# Fitting a minibinder around a tyrosine and a strand edge

A tyrosine on a helix, beside the edge of a β-strand, marked this site on the target, a type I restriction enzyme HsdR N-terminal domain-containing protein from a Bacteroidales bacterium. Nothing was tested at the bench: all structures and effects on binding were computed predictions.

Target: MQAKQGLEMSQIFDPIRKKYVARTPEEEVRQYIISLLLEKLLIPSSHIAVEQGFKYNDLQYRADIVVYDSHLTPVMLVECKAPSVSLSDSVIEQVVRYNFVLKVAYIMISNGNKTYLCKWNPQEEKYIFADDIPTYEQLNAQ

Starting 66-residue minibinder: MTFREQAEKFAKKVAKENDGDLEPKVMINAWIFKKGGEEVAVRFRYKKTKKEKMMFFSREEVLKAQ

Co-folded model of the target and the binder:
């Protein structure tokens, strides 16, 4: 569906894809996270990809949002769910396990009501809960 | 008054102060990590341009504005 330009409440503007898209509950969460990445984490819009596939070590992946560092390496994956989807620790563990092979620095999972942020721990070879939300500068320092 | 009700009241004030509509949308997000807490996001639409804006506030900022 081609998004209409303008001010309809049935659509929401996506500044990464530069178009209006359908305003579903999940899309509202995705746009909330995009705004957070741009405005609080200060991530350049050119280093955020939305609903695009990518390859990593010859495997095909698709995440709701991918953040790239200054060398264009994926550094954060974000999975967005509608607010009606409950996020339990077991659901978080399943998402992390599915993306485990990527070993990107951060995995974020959010339904807009709860947001989990996991950080790769190379010593233990697993993801652990992050202590803080990284800025783009911190993401580039790895 | 619940925190959600306080956040909704706060959001109307934020929208009004920014020349937004009177019915802003409030999202309350709990960060699940060691230093986590609730974050409030207010989404409103500017009356003149009809563009949407999101502003972020801590739980403390919302409570302090009461």
């Amino acid at each position: 569906m081609q998004a209409k330009q303008g001010l309809e409440m049935s659509q929401i503007f996506d500044p990464i894809r530069k178009k209006y898209v359908a305003r579903t509950p999940e899309e509202e969460v995705r746009q909330y996270i995009i705004s957070l990445l741009l405005e609080k984490l200060l991530i350049p819009s050119s280093h955020i990809a939305v609903e695009q596939g990518f390859k990593y070590n010859d495997l095909q992946y698709r995440a709701d949002i991918v953040v790239y560092d200054s060398h264009l390496t994926p550094v954060m994956l974000v999975e967005c769910k509608a607010p009606s989807v409950s996020l339990s620790d077991s659901v978080i563990e399943q998402v992390v396990r599915y993306n485990f092979v990527l070993k990107v620095a951060y995995i974020m999972i959010s339904n807009g009501n709860k947001t989990y942020l996991c950080k790769w721990n190379p010593q233990e070879e697993k993801y652990i809960f992050a202590d803080d939300i990284p800025t783009y500068e911190q993401l580039n320092a790895q | 008054m619940t925190f959600r009700e306080q956040a909704e009241k706060f959001a109307k004030k934020v929208a009004k102060e920014n020349d937004g509509d009177l019915e802003p949308k409030v999202m309350i997000n709990a960060w699940i990590f060691k230093k986590g807490g609730e974050e409030v996001a207010v989404r409103f639409r500017y009356k003149k341009t009809k563009k949407e804006k999101m502003m972020f506030f801590s739980r403390e900022e919302v409570l302090k504005a009461q």

That tyrosine, Y32, met side chains from three binder strands, while binder residues 30 and 32 paired backbone to backbone with the target around T115. Each mutant was built on the best design so far, called the template.

## Around the tyrosine

The first mutant combined N29->M and F33->H. Binder N29, on the first strand, had hydrogen-bonded to target Y32 and T115, and loop residue F33 had rested on target D131, D132 and I133. The predicted outcome for binding was a loss. The binder shifted, with H33 against target Y116 and F129. M29 made only packing contacts, so the missing hydrogen bonds were a plausible cost.

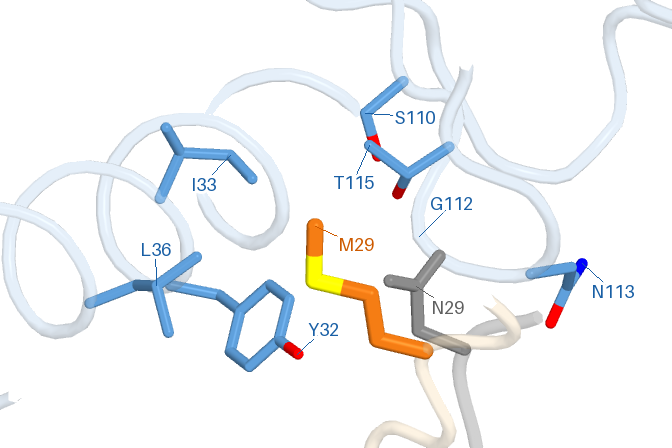
N29->M near target Y32 and T115, with the old side chain gray, the new one orange and target residues blue. Only one of the repeated predictions is pictured each time, with dashes for its possible hydrogen bonds; the text counts only contacts that most of the models share.

N29->L replaced the same asparagine, alongside R43->Y on the second strand, where arginine had bonded to the backbone of target E28. This entry was a large predicted regression from the template. No reliable bound arrangement emerged, leaving no contacts to explain why.

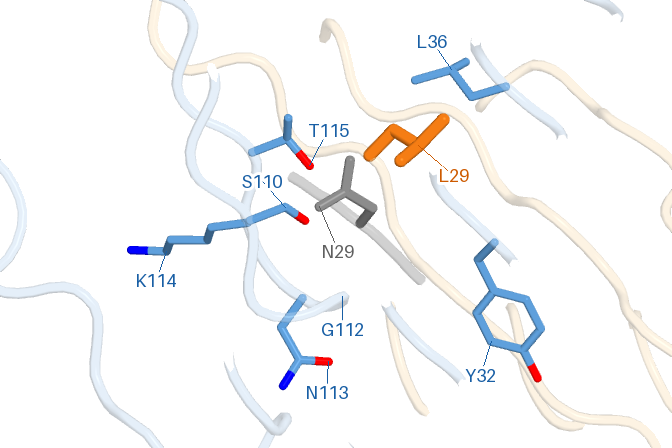
N29->L beside target Y32, G112 and T115.

Next, N29->V was paired with M54->I, whose third-strand methionine had touched target Y32 and S35. Predicted affinity fell sharply. The binder could not be placed with confidence. Valine cannot make asparagine's side-chain hydrogen bonds, though either mutation could have been responsible.

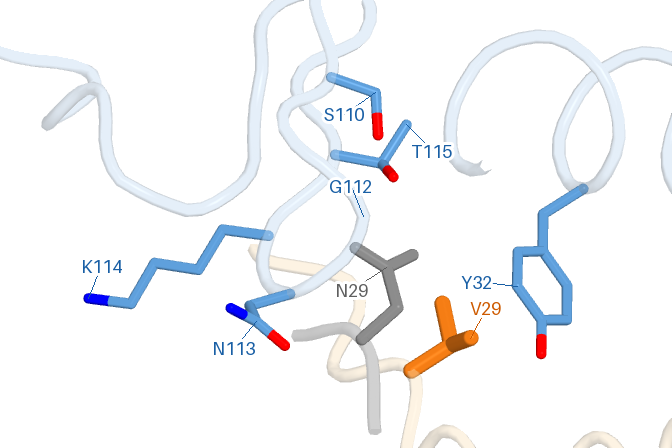
N29->V among target Y32, N113 and T115.

## The charged rim

I28->L changed a binder residue that only grazed target G112 and N113, while R43->M removed a positive charge near target R23. With both made, binding was expected to be poorer. L28 stayed peripheral, and M43 leaned on target I12. Losing the bond to target E28 may have outweighed any relief from repulsion.

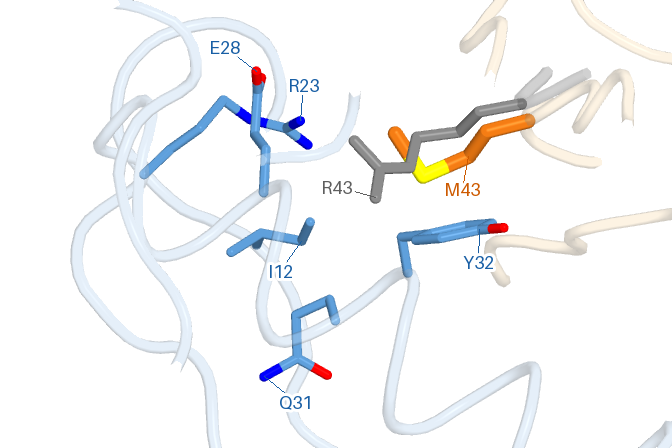
R43->M near target I12, R23 and E28.

K25->R altered the binder's salt-bridge partner for target E28, and A41->K replaced a small residue lying against target Y32. Put simply, this mutant was predicted to stick far less tightly. Its placement was uncertain, but a long, charged lysine may have crowded the tyrosine.

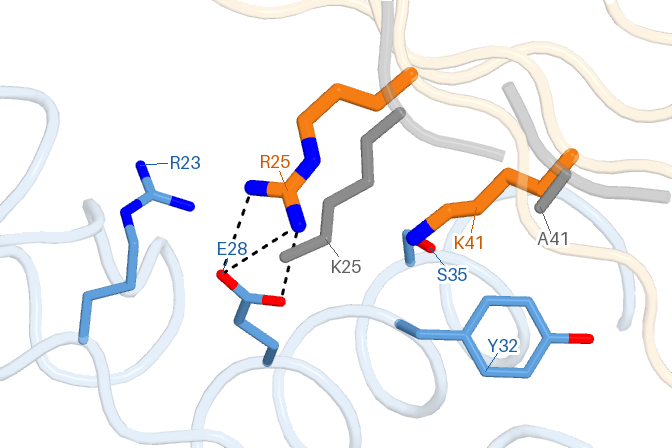
K25->R and A41->K with target R23, E28 and Y32.

## The strand edge

A30->E and I32->V changed both binder residues that paired with the target backbone; I32 had also nestled against target T115 and Y116. Together they yielded a tighter predicted binder, which became the template. The pairing survived, and V32 lay against target K114 and Y116. Binder F33 moved onto target Y116 and F129, and binder K34 reached target I133, although binder K25 lost its salt bridge. The smaller valine may have let the loop settle, and glutamate may have suited the nearby target K114, but neither was tested alone.

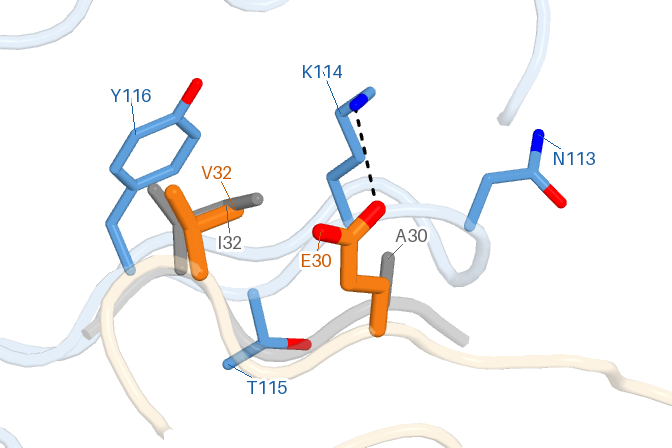
I32->V and A30->E along target N113, K114, T115 and Y116.

V32->F enlarged that valine, while E52->D shortened the binder's third-strand partner for target R23. The modelled outcome was a heavy loss. F32 kept the same neighbors, but binder F33 and K34 slipped from their new positions, and D52 made no lasting contact. Both a displaced loop and a broken salt bridge could have contributed.

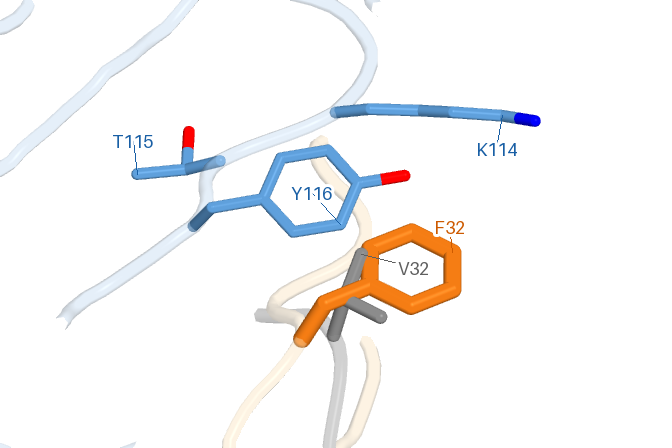
V32->F beside target K114, T115 and Y116.

## The helix face

E52->D was tried again with F56->Y, at a third-strand position that had covered target Y32, S35, L36, E39 and K40. The pair registered as a predicted step back from the template. This time D52 kept its salt bridge, and Y56 hydrogen-bonded to target S35 and the L36 backbone. Binder F33 again left target Y116 and F129, perhaps costing more than the new bonds supplied.

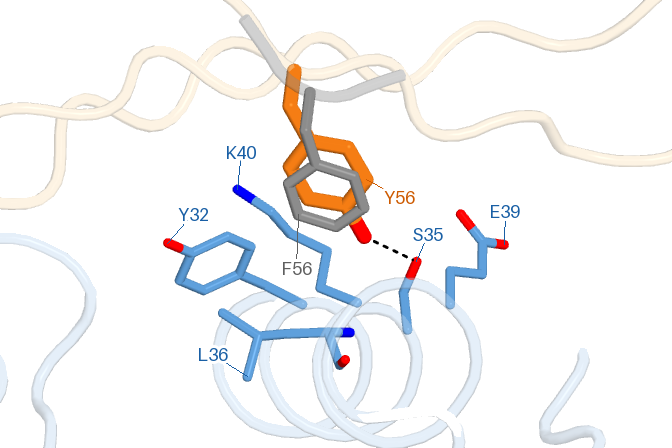
F56->Y against target Y32, S35, L36 and K40.

N29->Y replaced the binder's link between target Y32 and T115, and M54->V shortened a neighbor of target Y32 and S35. Computed affinity was greatly diminished. Y29 merely touched the target tyrosine, and V54 reached only the serine, suggesting a weakened hold on Y32 from both positions.

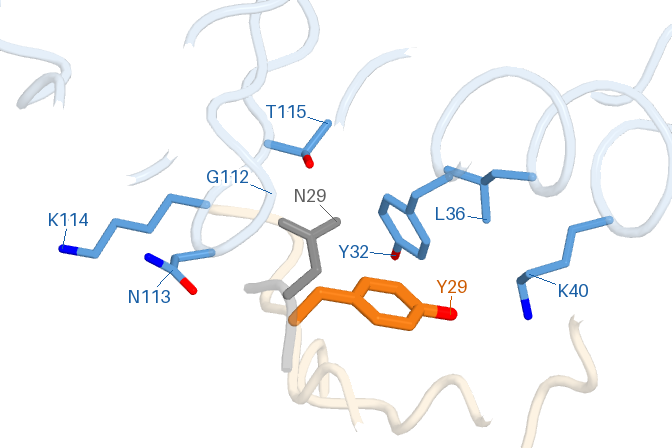
N29->Y near target Y32, G112 and T115.

## The first strand and its loop

M27->R and F33->H changed binder residues that had rested on target Y32 and on target Y116 and F129, respectively. With these mutations, binding was predicted to be better, and the mutant became the template. Both kept that packing and added hydrogen bonds, R27 to the backbone of target G112 and H33 to target D89. These additions plausibly outweighed the loss of binder E52's salt bridge. In the first mutant, alongside M29, the same histidine had made no bond to D89.

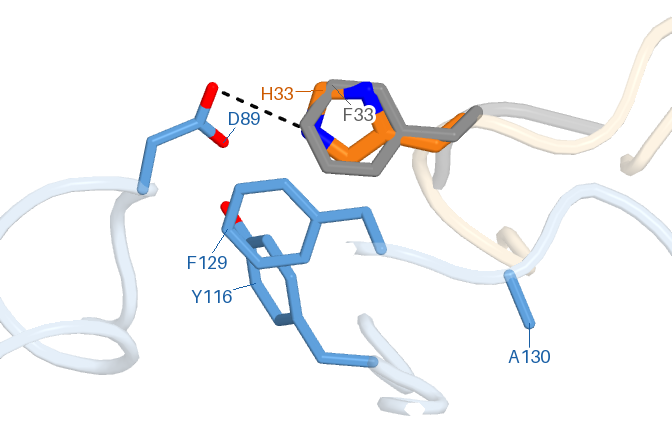
F33->H among target D89, Y116 and F129.

H33->F then reversed that loop mutation, while E30->N removed the charge from a binder residue paired with target N113 and T115. In short, the binder was expected to hold much less tightly. N30 kept the pairing, but F33 moved to target D131, D132 and I133. The lost bond to target D89 probably mattered, although the glutamate's charge may have counted too.

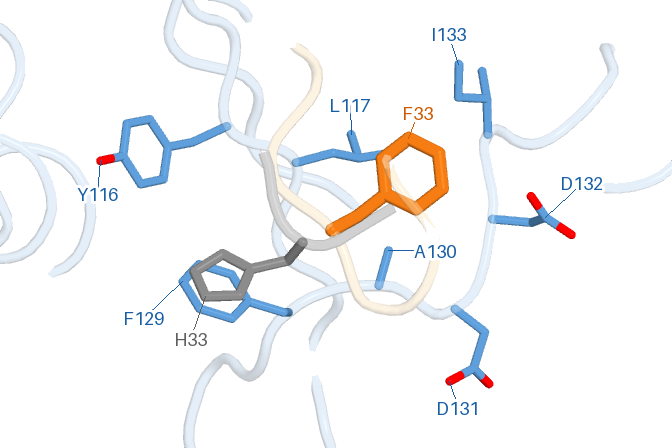
H33->F with target Y116, F129, D131 and I133.

N29->L and E39->D altered two binder side chains that had each hydrogen-bonded to target Y32. They yielded a far looser binder in the prediction. L29 still touched the ring, and D39 retained a salt bridge to target K40, but neither bonded to the tyrosine. Once again, packing at position 29 seemed a poor substitute for asparagine's amide.

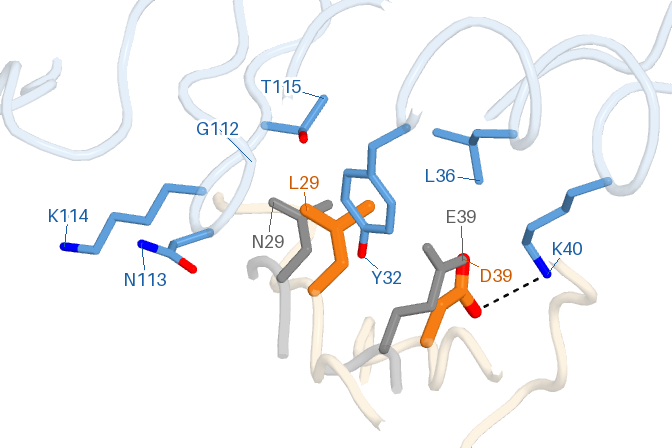
N29->L and E39->D around target Y32, K40 and T115.

## Salt bridges along the helix

Binder E39->P and K53->E came next. The binder's E39 had engaged target Y32 and K40, while its K53 had paired with the target's own E39. The predicted result was a large loss, with no dependable model of the complex. Proline may have disturbed the second strand, and the reversed charge may have repelled the target glutamate.

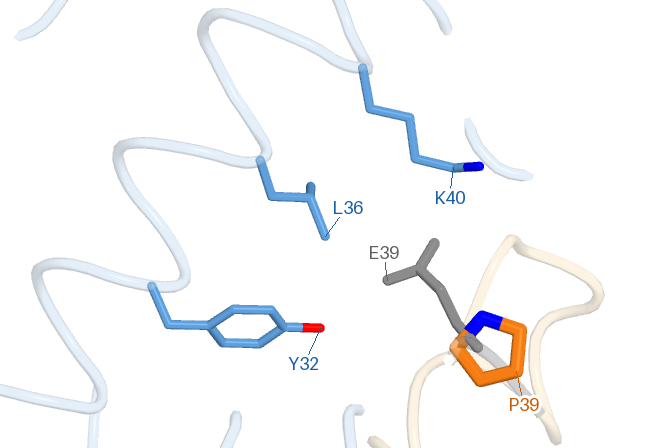
E39->P, overlaid on the template's pose, near target Y32, L36 and K40.

## From strand edge to helix

R27->P alone removed the binder arginine that had touched target Y32 and bonded to target G112. This entry fell far behind the template in predicted binding. No convincing placement was found. Proline lacks both arginine's reach and a backbone NH, so it probably sacrificed contacts and distorted the strand.

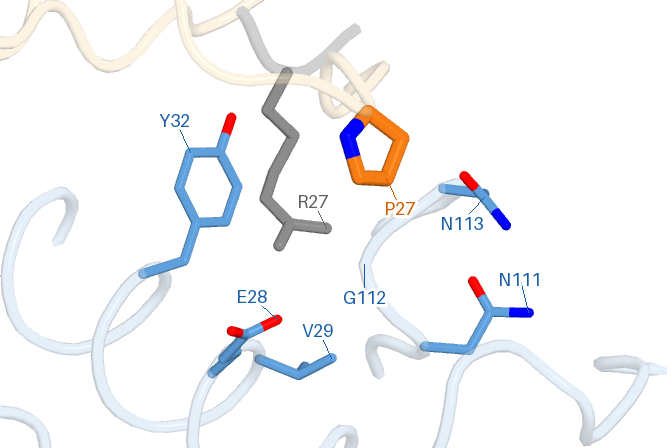
R27->P near target E28, Y32 and G112.

V32->S put a small polar residue where binder valine had met target K114 and Y116 and paired with target T115. Modelled affinity dropped steeply. S32 retained only the Y116 contact, and binder H33 lost its bond to target D89. Valine's branched, nonpolar shape had apparently helped keep the loop aligned.

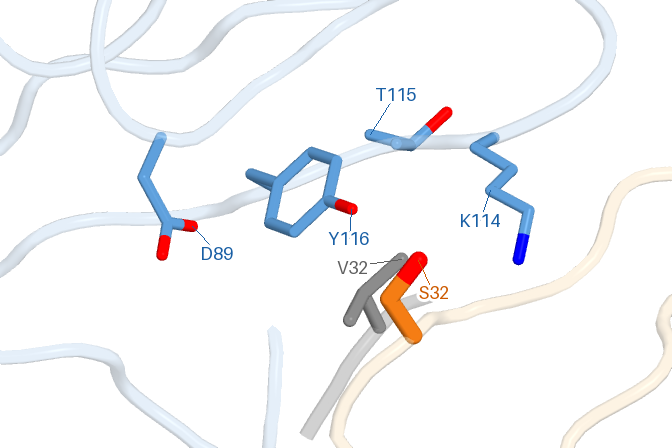
V32->S with target D89, K114, T115 and Y116.

F56->L replaced a binder ring that, in this template, lay on target Y32, S35 and L36. With this mutation, binding was expected to be better, and it was kept. Leucine held those contacts and also reached target E39 and K40. Binder R43 and E52 gained salt bridges to target E28 and R23, respectively, while binder E39 lost its contacts. The smaller side chain may have let the sheet seat more comfortably on the helix.

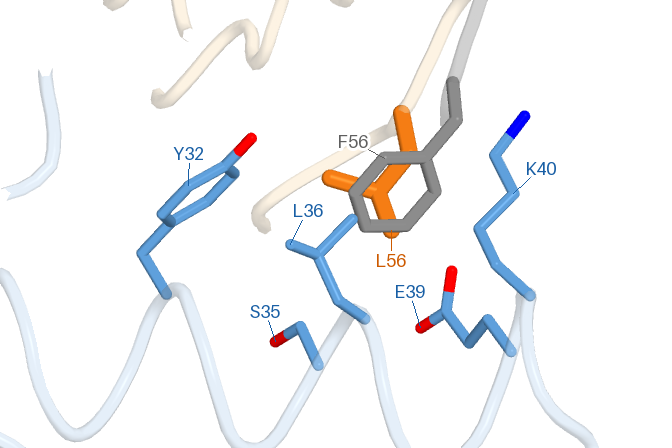
F56->L against target Y32, S35, L36, E39 and K40.

## The whole interface

The best design carried M27->R, A30->E, I32->V, F33->H and F56->L, and was predicted to bind far better than the start.

Final design: MTFREQAEKFAKKVAKENDGDLEPKVRINEWVHKKGGEEVAVRFRYKKTKKEKMMLFSREEVLKAQ

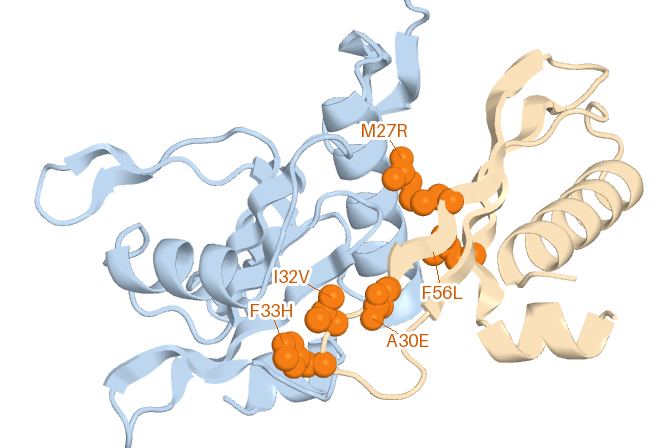
The final complex, with the target pale blue, the binder pale orange and side chains that differ from the start as orange spheres.

The predictions favored asparagine at binder position 29, linking target Y32 and T115; every mutant replacing it lost ground, though each carried a second mutation. They also favored backbone pairing through binder positions 30 and 32, with a compact nonpolar side chain at 32, and leucine at 56 against the helix. Binder R27 and H33, which arrived together, each combined packing with a hydrogen bond. Binder W31 covered target L36, M108 and I133 but was never varied.

The clearest things to avoid were proline at binder position 27 and serine at 32. Paired mutations also cautioned against a bulky ring at 32, proline at 39, lysine at 41 and β-branched residues at 54. Overall, the predictions favored a binder that surrounded the tyrosine while keeping the neighboring strand pairing and loop in place.